The target is a bacterial VOC family protein.

Target sequence: MSEPYKPDGFTRVTPFLTVAGAKNLLDFLTLVFDAEVIDRTEKPDGTLSYAALRIGDGNVELAEANERFGPMNSAVHIYVPDVDQTHKRAIENGGVQIHEPMEMDYGERGSAIRDPQGNHWYIATYRRA

Starting nanobody (VHH), numbered sequentially along the chain: DVQLQESGGGSVQAGGSLTLSCTASGLIDDDVWMGWYRQAPGKERELIATILDDGRGGYKDSVQGRFIITRDNTGDNTKSTVTLQMNRLKPEDTAVYYCNTLDRNEETKTWGQGTRVTVSS

Co-folded model of the target and the binder:
């Protein structure tokens, strides 16, 4: 077998979210998207300096913003088995609705939310056109 | 300061059609998502159709297949015209219809007067 160039369980591209309130975002992703923590590093003061989360067959990394690396707003498109259920969980856990689940004319049922740290999540259940 | 003007409402018998129009002016650019909402008496305002900046649309289950949302992507970047074609209208569609932006970065909205649609059985 060839020598691996990336860790098991990672795809070639991973979103890296730098936010103010990384622990809160980690909780949001766990509660809303069933994220599993696969690595985390905290500073002595409890600041979450790094975390890697697995969501289904993909990953998200996140870190607490600091003066060198300020907070950024990102947008992520995520496929889930049931957008209505996931959207409801997002709203119940501090997400702000951009639009509720709707049948999109390009073949999916999709919704949009802003998470508590300001990132946008476009949540969809794929439907055959 | 976004200014919204809805028009095209009226009274129609069940099975009929109406076309609503919305002019939104004061937009910063033309990549803003827009939507049509409606509010029936005693109910909360609900989003029923959305249109992305590239003209792709989305619909609530109750109107899918009957309503068509479109937008004019030409002209002045500070204005947007959005149209809602409503077919096979039902008494349940009776409401005041409003348009607005779905600004992904704002939590509050300023609403227009709306346009009333009455569908009699």
């Amino acid at each position: 077998m060839s020598e691996p160039y990336k860790p098991d369980g990672f795809t070639r591209v991973t979103p890296f979210l730098t936010v103010a309130g990384a622990k809160n975002l980690l909780d949001f992703l766990t509660l809303v998207f069933d994220a599993e923590v696969i690595d985390r590093t905290e500073k002595p003061d409890g600041t979450l300096s790094y975390a890697a989360l697995r969501i289904g067959d993909g990953n998200v990394e996140l870190a607490e913003a600091n003066e060198r690396f300020g907070p950024m707003n990102s947008a992520v498109h995520i496929y889930v088995p049931d957008v209505d259920q996931t959207h409801k969980r997002a709203i119940e856990n501090g997400g702000v609705q951009i639009h509720e689940p709707m049948e999109m004319d390009y073949g999916e049922r999709g919704s949009a939310i802003r998470d508590p740290q300001g990132n946008h999540w476009y949540i969809a259940t794929y439907r055959r056109a | 300061d976004v200014q919204l003007q809805e028009s095209g409402g009226g009274s129609v018998q069940a099975g009929g059609s109406l076309t609503l129009s919305c002019t939104a002016s004061g937009l910063i650019d033309d990549d803003v998502w827009m939507g049509w909402y409606r509010q029936a008496p005693g109910k909360e305002r609900e989003l029923i159709a959305t249109i992305l900046d590239d003209g792709r649309g989305g619909y609530k289950d109750s109107v899918q297949g009957r309503f068509i949302i479109t937008r004019d992507n030409t002209g002045d970047n500070t204005k947007s015209t959005v149209t809602l074609q409503m077919n096979r209208l039902k008494p349940e569609d009776t409401a005041v219809y409003y348009c607005n932006t779905l600004d992904r970065n704002e939590e509050t909205k300023t609403w227009g007067q709306g346009t009333r649609v009455t569908v009699s059985s």

All structures and binding outcomes described here are computed, not measured.

## Mutant 1

With G55→I, G57→T and G58→T in CDR2, the nanobody is likely a far poorer binder than the starting design, which remains the incumbent. Originally, G57 hydrogen-bonds through its backbone to target D105, G55 grazes that residue, and G58 lies against the target strand from M102 to M104. The mutant has no reliable pose, perhaps because β-branched side chains obstruct this close approach.

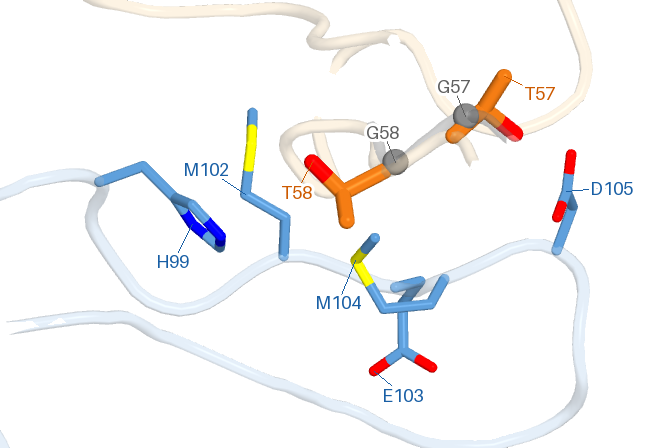
G57→T and G58→T, overlaid on the earlier pose near target M102 to D105, with old residues gray, new side chains orange and target residues blue. Here and below, any dashes link polar atoms that lie close in one sampled model; some don't hold up in repeat predictions, and the text doesn't count them.

## Mutant 2

The binder bearing Y59→L and N105→D is predicted to stick far worse than the incumbent. Y59 pairs its backbone with that of target E103, and N105 hydrogen-bonds to target H120. The mutant cannot be placed with confidence, and the effects of its mutations cannot be separated.

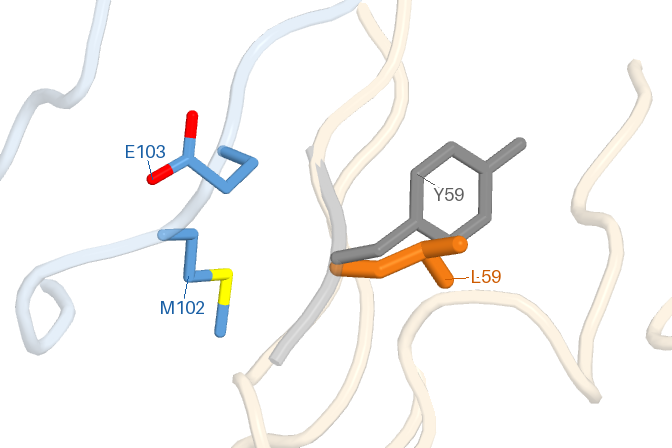
Y59→L beside target M102 and E103.

## Mutant 3

The model suggests that W33→L with G57→A leaves affinity much lower than before. In the incumbent, W33 of CDR1 rests against target H99 and Y122, while G57 bonds to target D105. Losing the broad indole may leave that ring-rich patch poorly covered, though no dependable pose is available to support this.

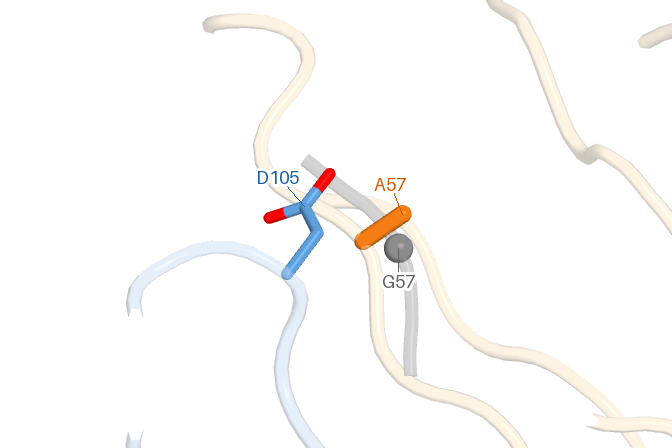
G57→A beside target D105.

## Mutant 4

In terms of binding, D30→S with G57→A presumably makes the nanobody inferior to the incumbent. D30 has no persistent target contact, and the mutant's placement is too uncertain to show whether A57 still bonds to target D105. The contacts do not explain the decline.

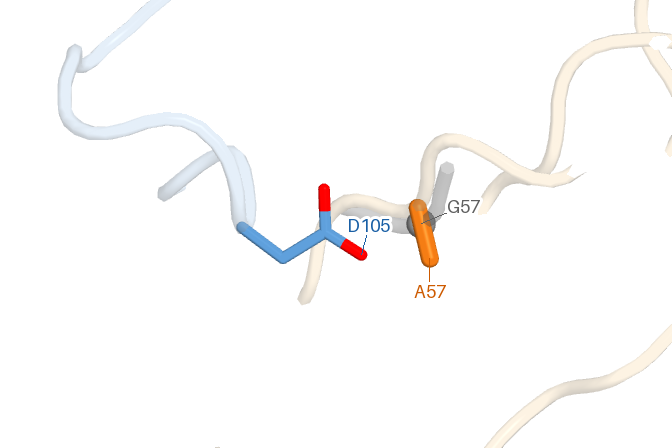
G57→A, shown with target D105.

## Mutant 5

G57→A with E106→T likely gives a better binder, and this mutant becomes the incumbent. A57 preserves the backbone bonding to target D105, while T106 gives up the glutamate's glancing contact with target R114. Elsewhere, L47 meets target E100, and T50 hydrogen-bonds to target H99 and leans on target M104. The salt bridges from K60 and D61 to target E100 and R109 disappear, as does Q64's contact with target E103. Alanine is evidently acceptable at 57, but neither mutation can be credited alone.

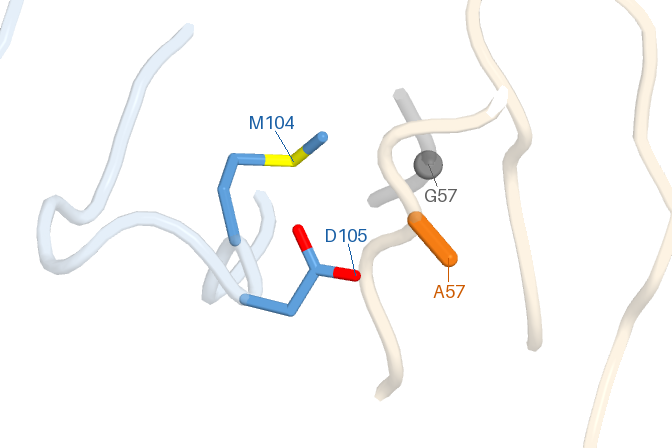
G57→A near target M104 and D105.

## Mutant 6

The binder bearing L52→Y and E107→L is expected to stick about as well as the incumbent, which is retained. Y52 keeps the leucine's contact with target M104 and adds packing and a hydrogen bond to target H99, while T50 loses hold of both residues. L107 forfeits a salt bridge to target R114 and a hydrogen bond to target H120, but extends its nonpolar contact to target V96. With the K60 and D61 salt bridges restored, gains and losses may cancel.

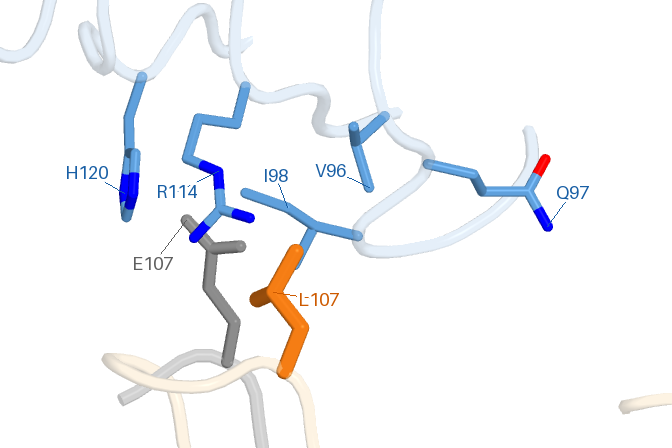
E107→L among target V96, I98, R114 and H120.

## Mutant 7

According to the model, G58→I with K109→R leaves affinity far below the incumbent's. G58 sits lightly against target M102 to M104, and K109 only brushes target I98. No credible pose emerges. One possible reason is that the target strand leaves too little room for a branched residue at 58, which would also fit mutant 1.

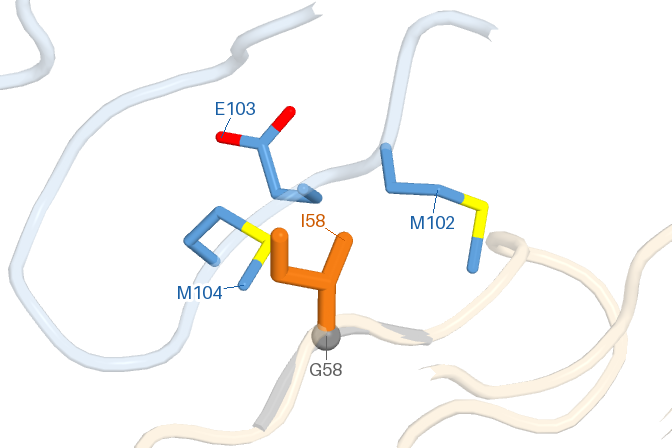
G58→I, overlaid on the earlier pose beside target M102, E103 and M104.

## Mutant 8

R104→L with E107→L presumably makes the binder far inferior to the incumbent. R104 only skims target H120 and Y122, and its replacement only skims H120. L107 still lies against target I98 and R114 but lacks the glutamate's polar bonds. T50 loses target H99 and M104 as in mutant 6, here without Y52 to compensate, which may contribute to the decline.

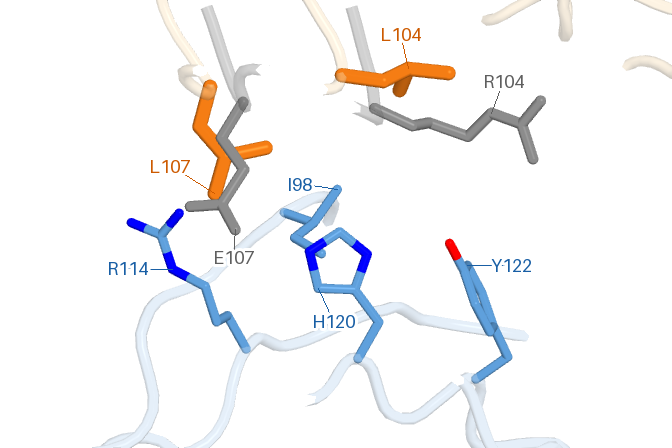
R104→L and E107→L near target I98, R114, H120 and Y122.

## Mutant 9

With L52→Y, R104→L and K109→Q, the nanobody is likely a poorer binder than the incumbent. Y52 takes over T50's hydrogen bond to target H99, L104 remains marginal, and Q109 loses the lysine's faint contact with target I98. W33 gains packing against target I98 and A112, while L47 parts from target E100. These mixed changes offer no clear cause.

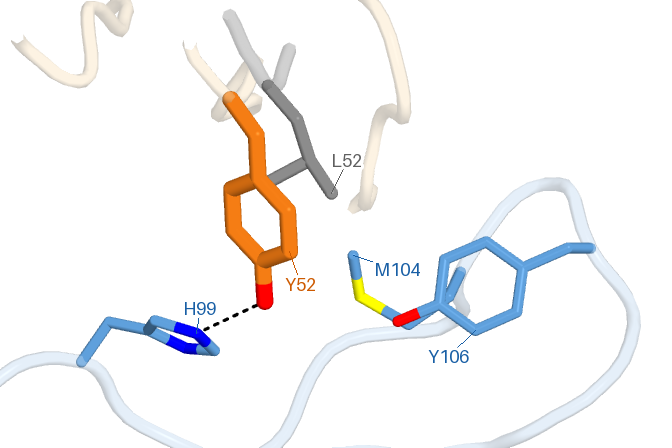
L52→Y among target H99, M104 and Y106.

## Mutant 10

The binder bearing W33→L, L52→Y and E107→L is predicted to stick better than the incumbent and replaces it. L33 only grazes target I98 and H99, but Y52 now covers target H99 and Y122, the tryptophan's former partners, and hydrogen-bonds to the histidine. L107 trades the glutamate's polar bonds for a nonpolar fit against target V96 and R114, and the contacts of K60, D61 and Q64 return.

Only W33→L distinguishes this design from mutant 6, so it is beneficial in this background. The smaller residue plausibly lets Y52 reach target Y122, whereas mutant 3 has no tyrosine to fill the vacancy.

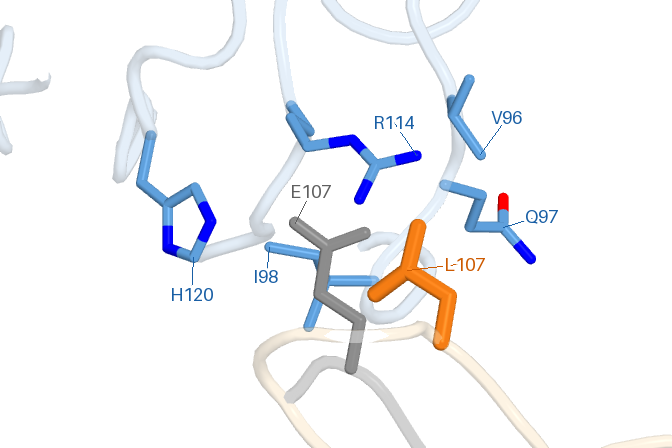
E107→L with target V96, I98, R114 and H120.

## Mutant 11

The model suggests that T50→V, Y52→H and L102→V leave affinity lower than the incumbent's. V50 retains the threonine's contact with target M102, but H52 lacks the tyrosine's hydrogen bond and scarcely reaches target H99 and Y122. V102 loses the leucine's packing against target I98. The shorter side chains at 52 and 102 appear unable to span the interface.

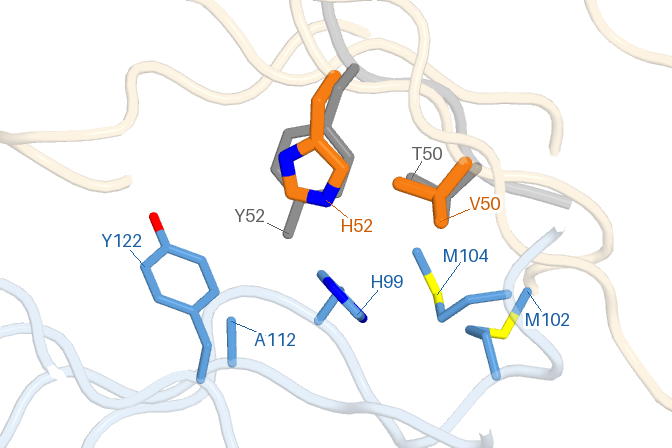
Y52→H and T50→V near target H99, M102, M104 and Y122.

## Mutant 12

For binding the target, R56→N with Y59→K presumably makes the nanobody greatly inferior to the incumbent. N56 lies against target Y106, as the arginine does. K59 keeps the backbone bond to target E103 and adds a salt bridge to target D105. These apparently favorable contacts leave the large decline unexplained.

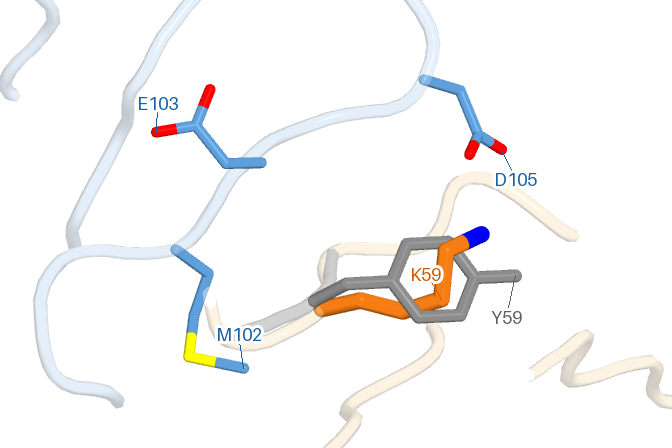
Y59→K near target M102, E103 and D105.

## Mutant 13

Y59→I, R104→I and L107→Q likely give a binder on par with the incumbent, which stays. I59 maintains the backbone bond to target E103. I104 exchanges a hydrogen bond to target Y122 for packing against target I98 and H120, while Q107 keeps target V96 but loses target R114. D61 also loses its salt bridge, so the added hydrophobic contact may merely offset the losses.

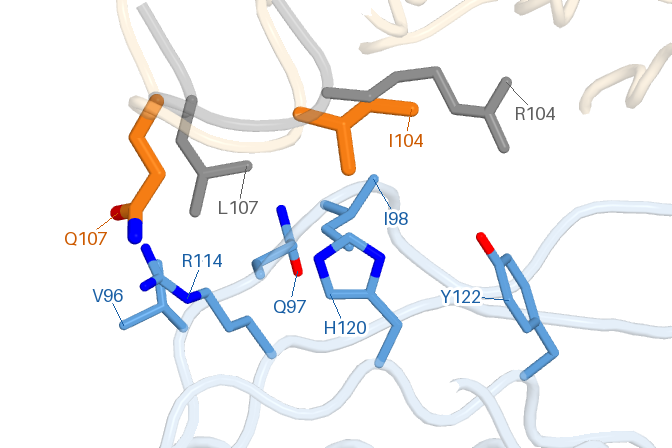
L107→Q and R104→I among target V96, I98, R114, H120 and Y122.

## Mutant 14

The binder bearing A57→Y, L102→F and T106→P is expected to stick far worse than the incumbent. A57 bonds to target D105 and L102 rests on target I98, whereas T106 has no lasting contact. The mutant's binding geometry is unresolved. Aromatic bulk could crowd either contact site, or proline could distort CDR3.

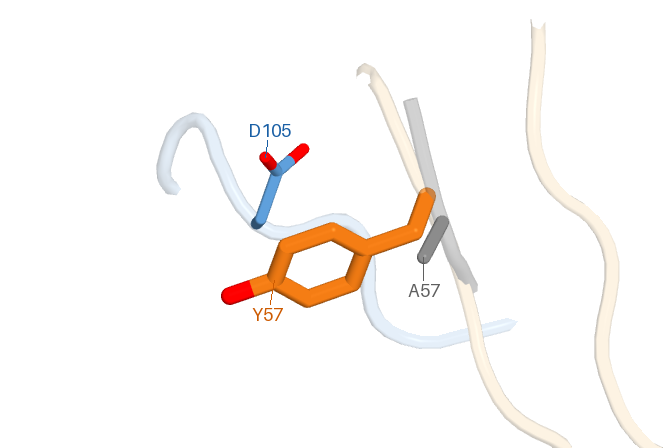
A57→Y beside target D105.

## Mutant 15

In the model, T50→D, Y59→V and L107→Y leave affinity much lower than the incumbent's. The original residues engage target M102, the target E103 backbone, and target V96 and R114, respectively. Burying an aspartate against methionine could be costly, but without a trustworthy pose this remains conjecture.

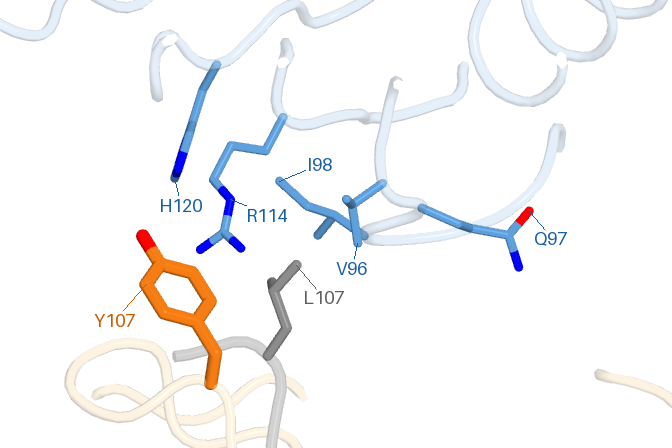
L107→Y, overlaid on the earlier pose near target V96, I98 and R114.

## Mutant 16

D29→F, R104→L and K109→Q presumably make the binder superior to the incumbent, and all are carried forward. Positions 29 and 109 have no stable target contact before or after. L104 surrenders the arginine's hydrogen bond to target Y122 and lightly touches target I98 and H120. L33 settles against target H99, while N105 loses a backbone hydrogen bond to target R114. The contacts do not readily explain the gain. Because R104→L and K109→Q also occur in mutant 9, either F29 or the changed background probably matters.

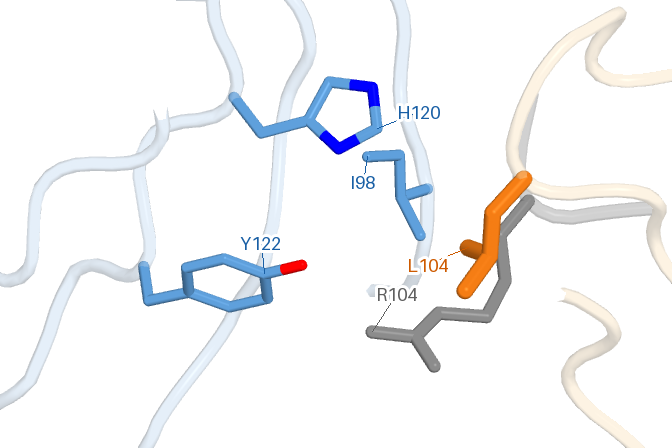
R104→L near target I98, H120 and Y122.

## The resulting design

Mutant 16 is the best design overall, with a confidently modelled interface and far better predicted binding than the starting nanobody. It carries D29→F, W33→L, L52→Y, G57→A, R104→L, E106→T, E107→L and K109→Q.

Final sequence: DVQLQESGGGSVQAGGSLTLSCTASGLIFDDVLMGWYRQAPGKERELIATIYDDGRAGYKDSVQGRFIITRDNTGDNTKSTVTLQMNRLKPEDTAVYYCNTLDLNTLTQTWGQGTRVTVSS

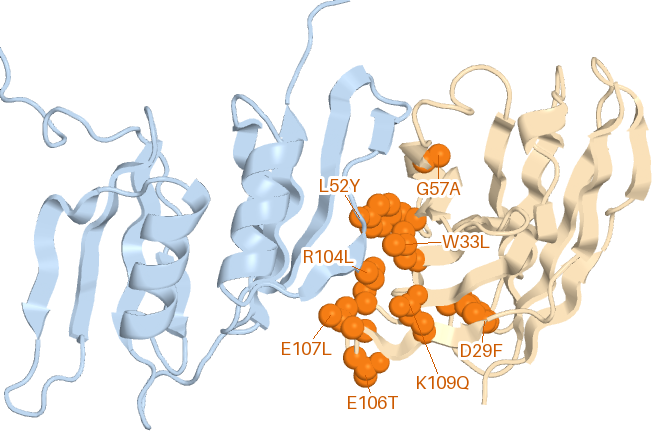
The final complex, with the target pale blue, the binder pale orange and side chains that differ from the start as orange spheres.

The predictions favor a binder whose CDR2 backbone, at 57 and 59, pairs with target D105 and E103, with a small residue at 57 and glycine at 58. They favor aromatic cover for target H99 and Y122, best supplied by Y52 alongside the smaller L33. Largely nonpolar packing surrounds this center: L47 and T50 against target M102, L102 against target I98, and L107 against target V96 and R114. R56 rests on target Y106, while framework K60 and D61 complement the charges of target E100 and R109.

The predictions disfavor designs with branched or bulky residues at 57 and 58, aspartate at 50, or histidine at 52 together with valine at 102, although each of these appears only in combination with other mutations. They also caution against removing W33 without another ring to take its place, and against assuming that an added salt bridge improves a design.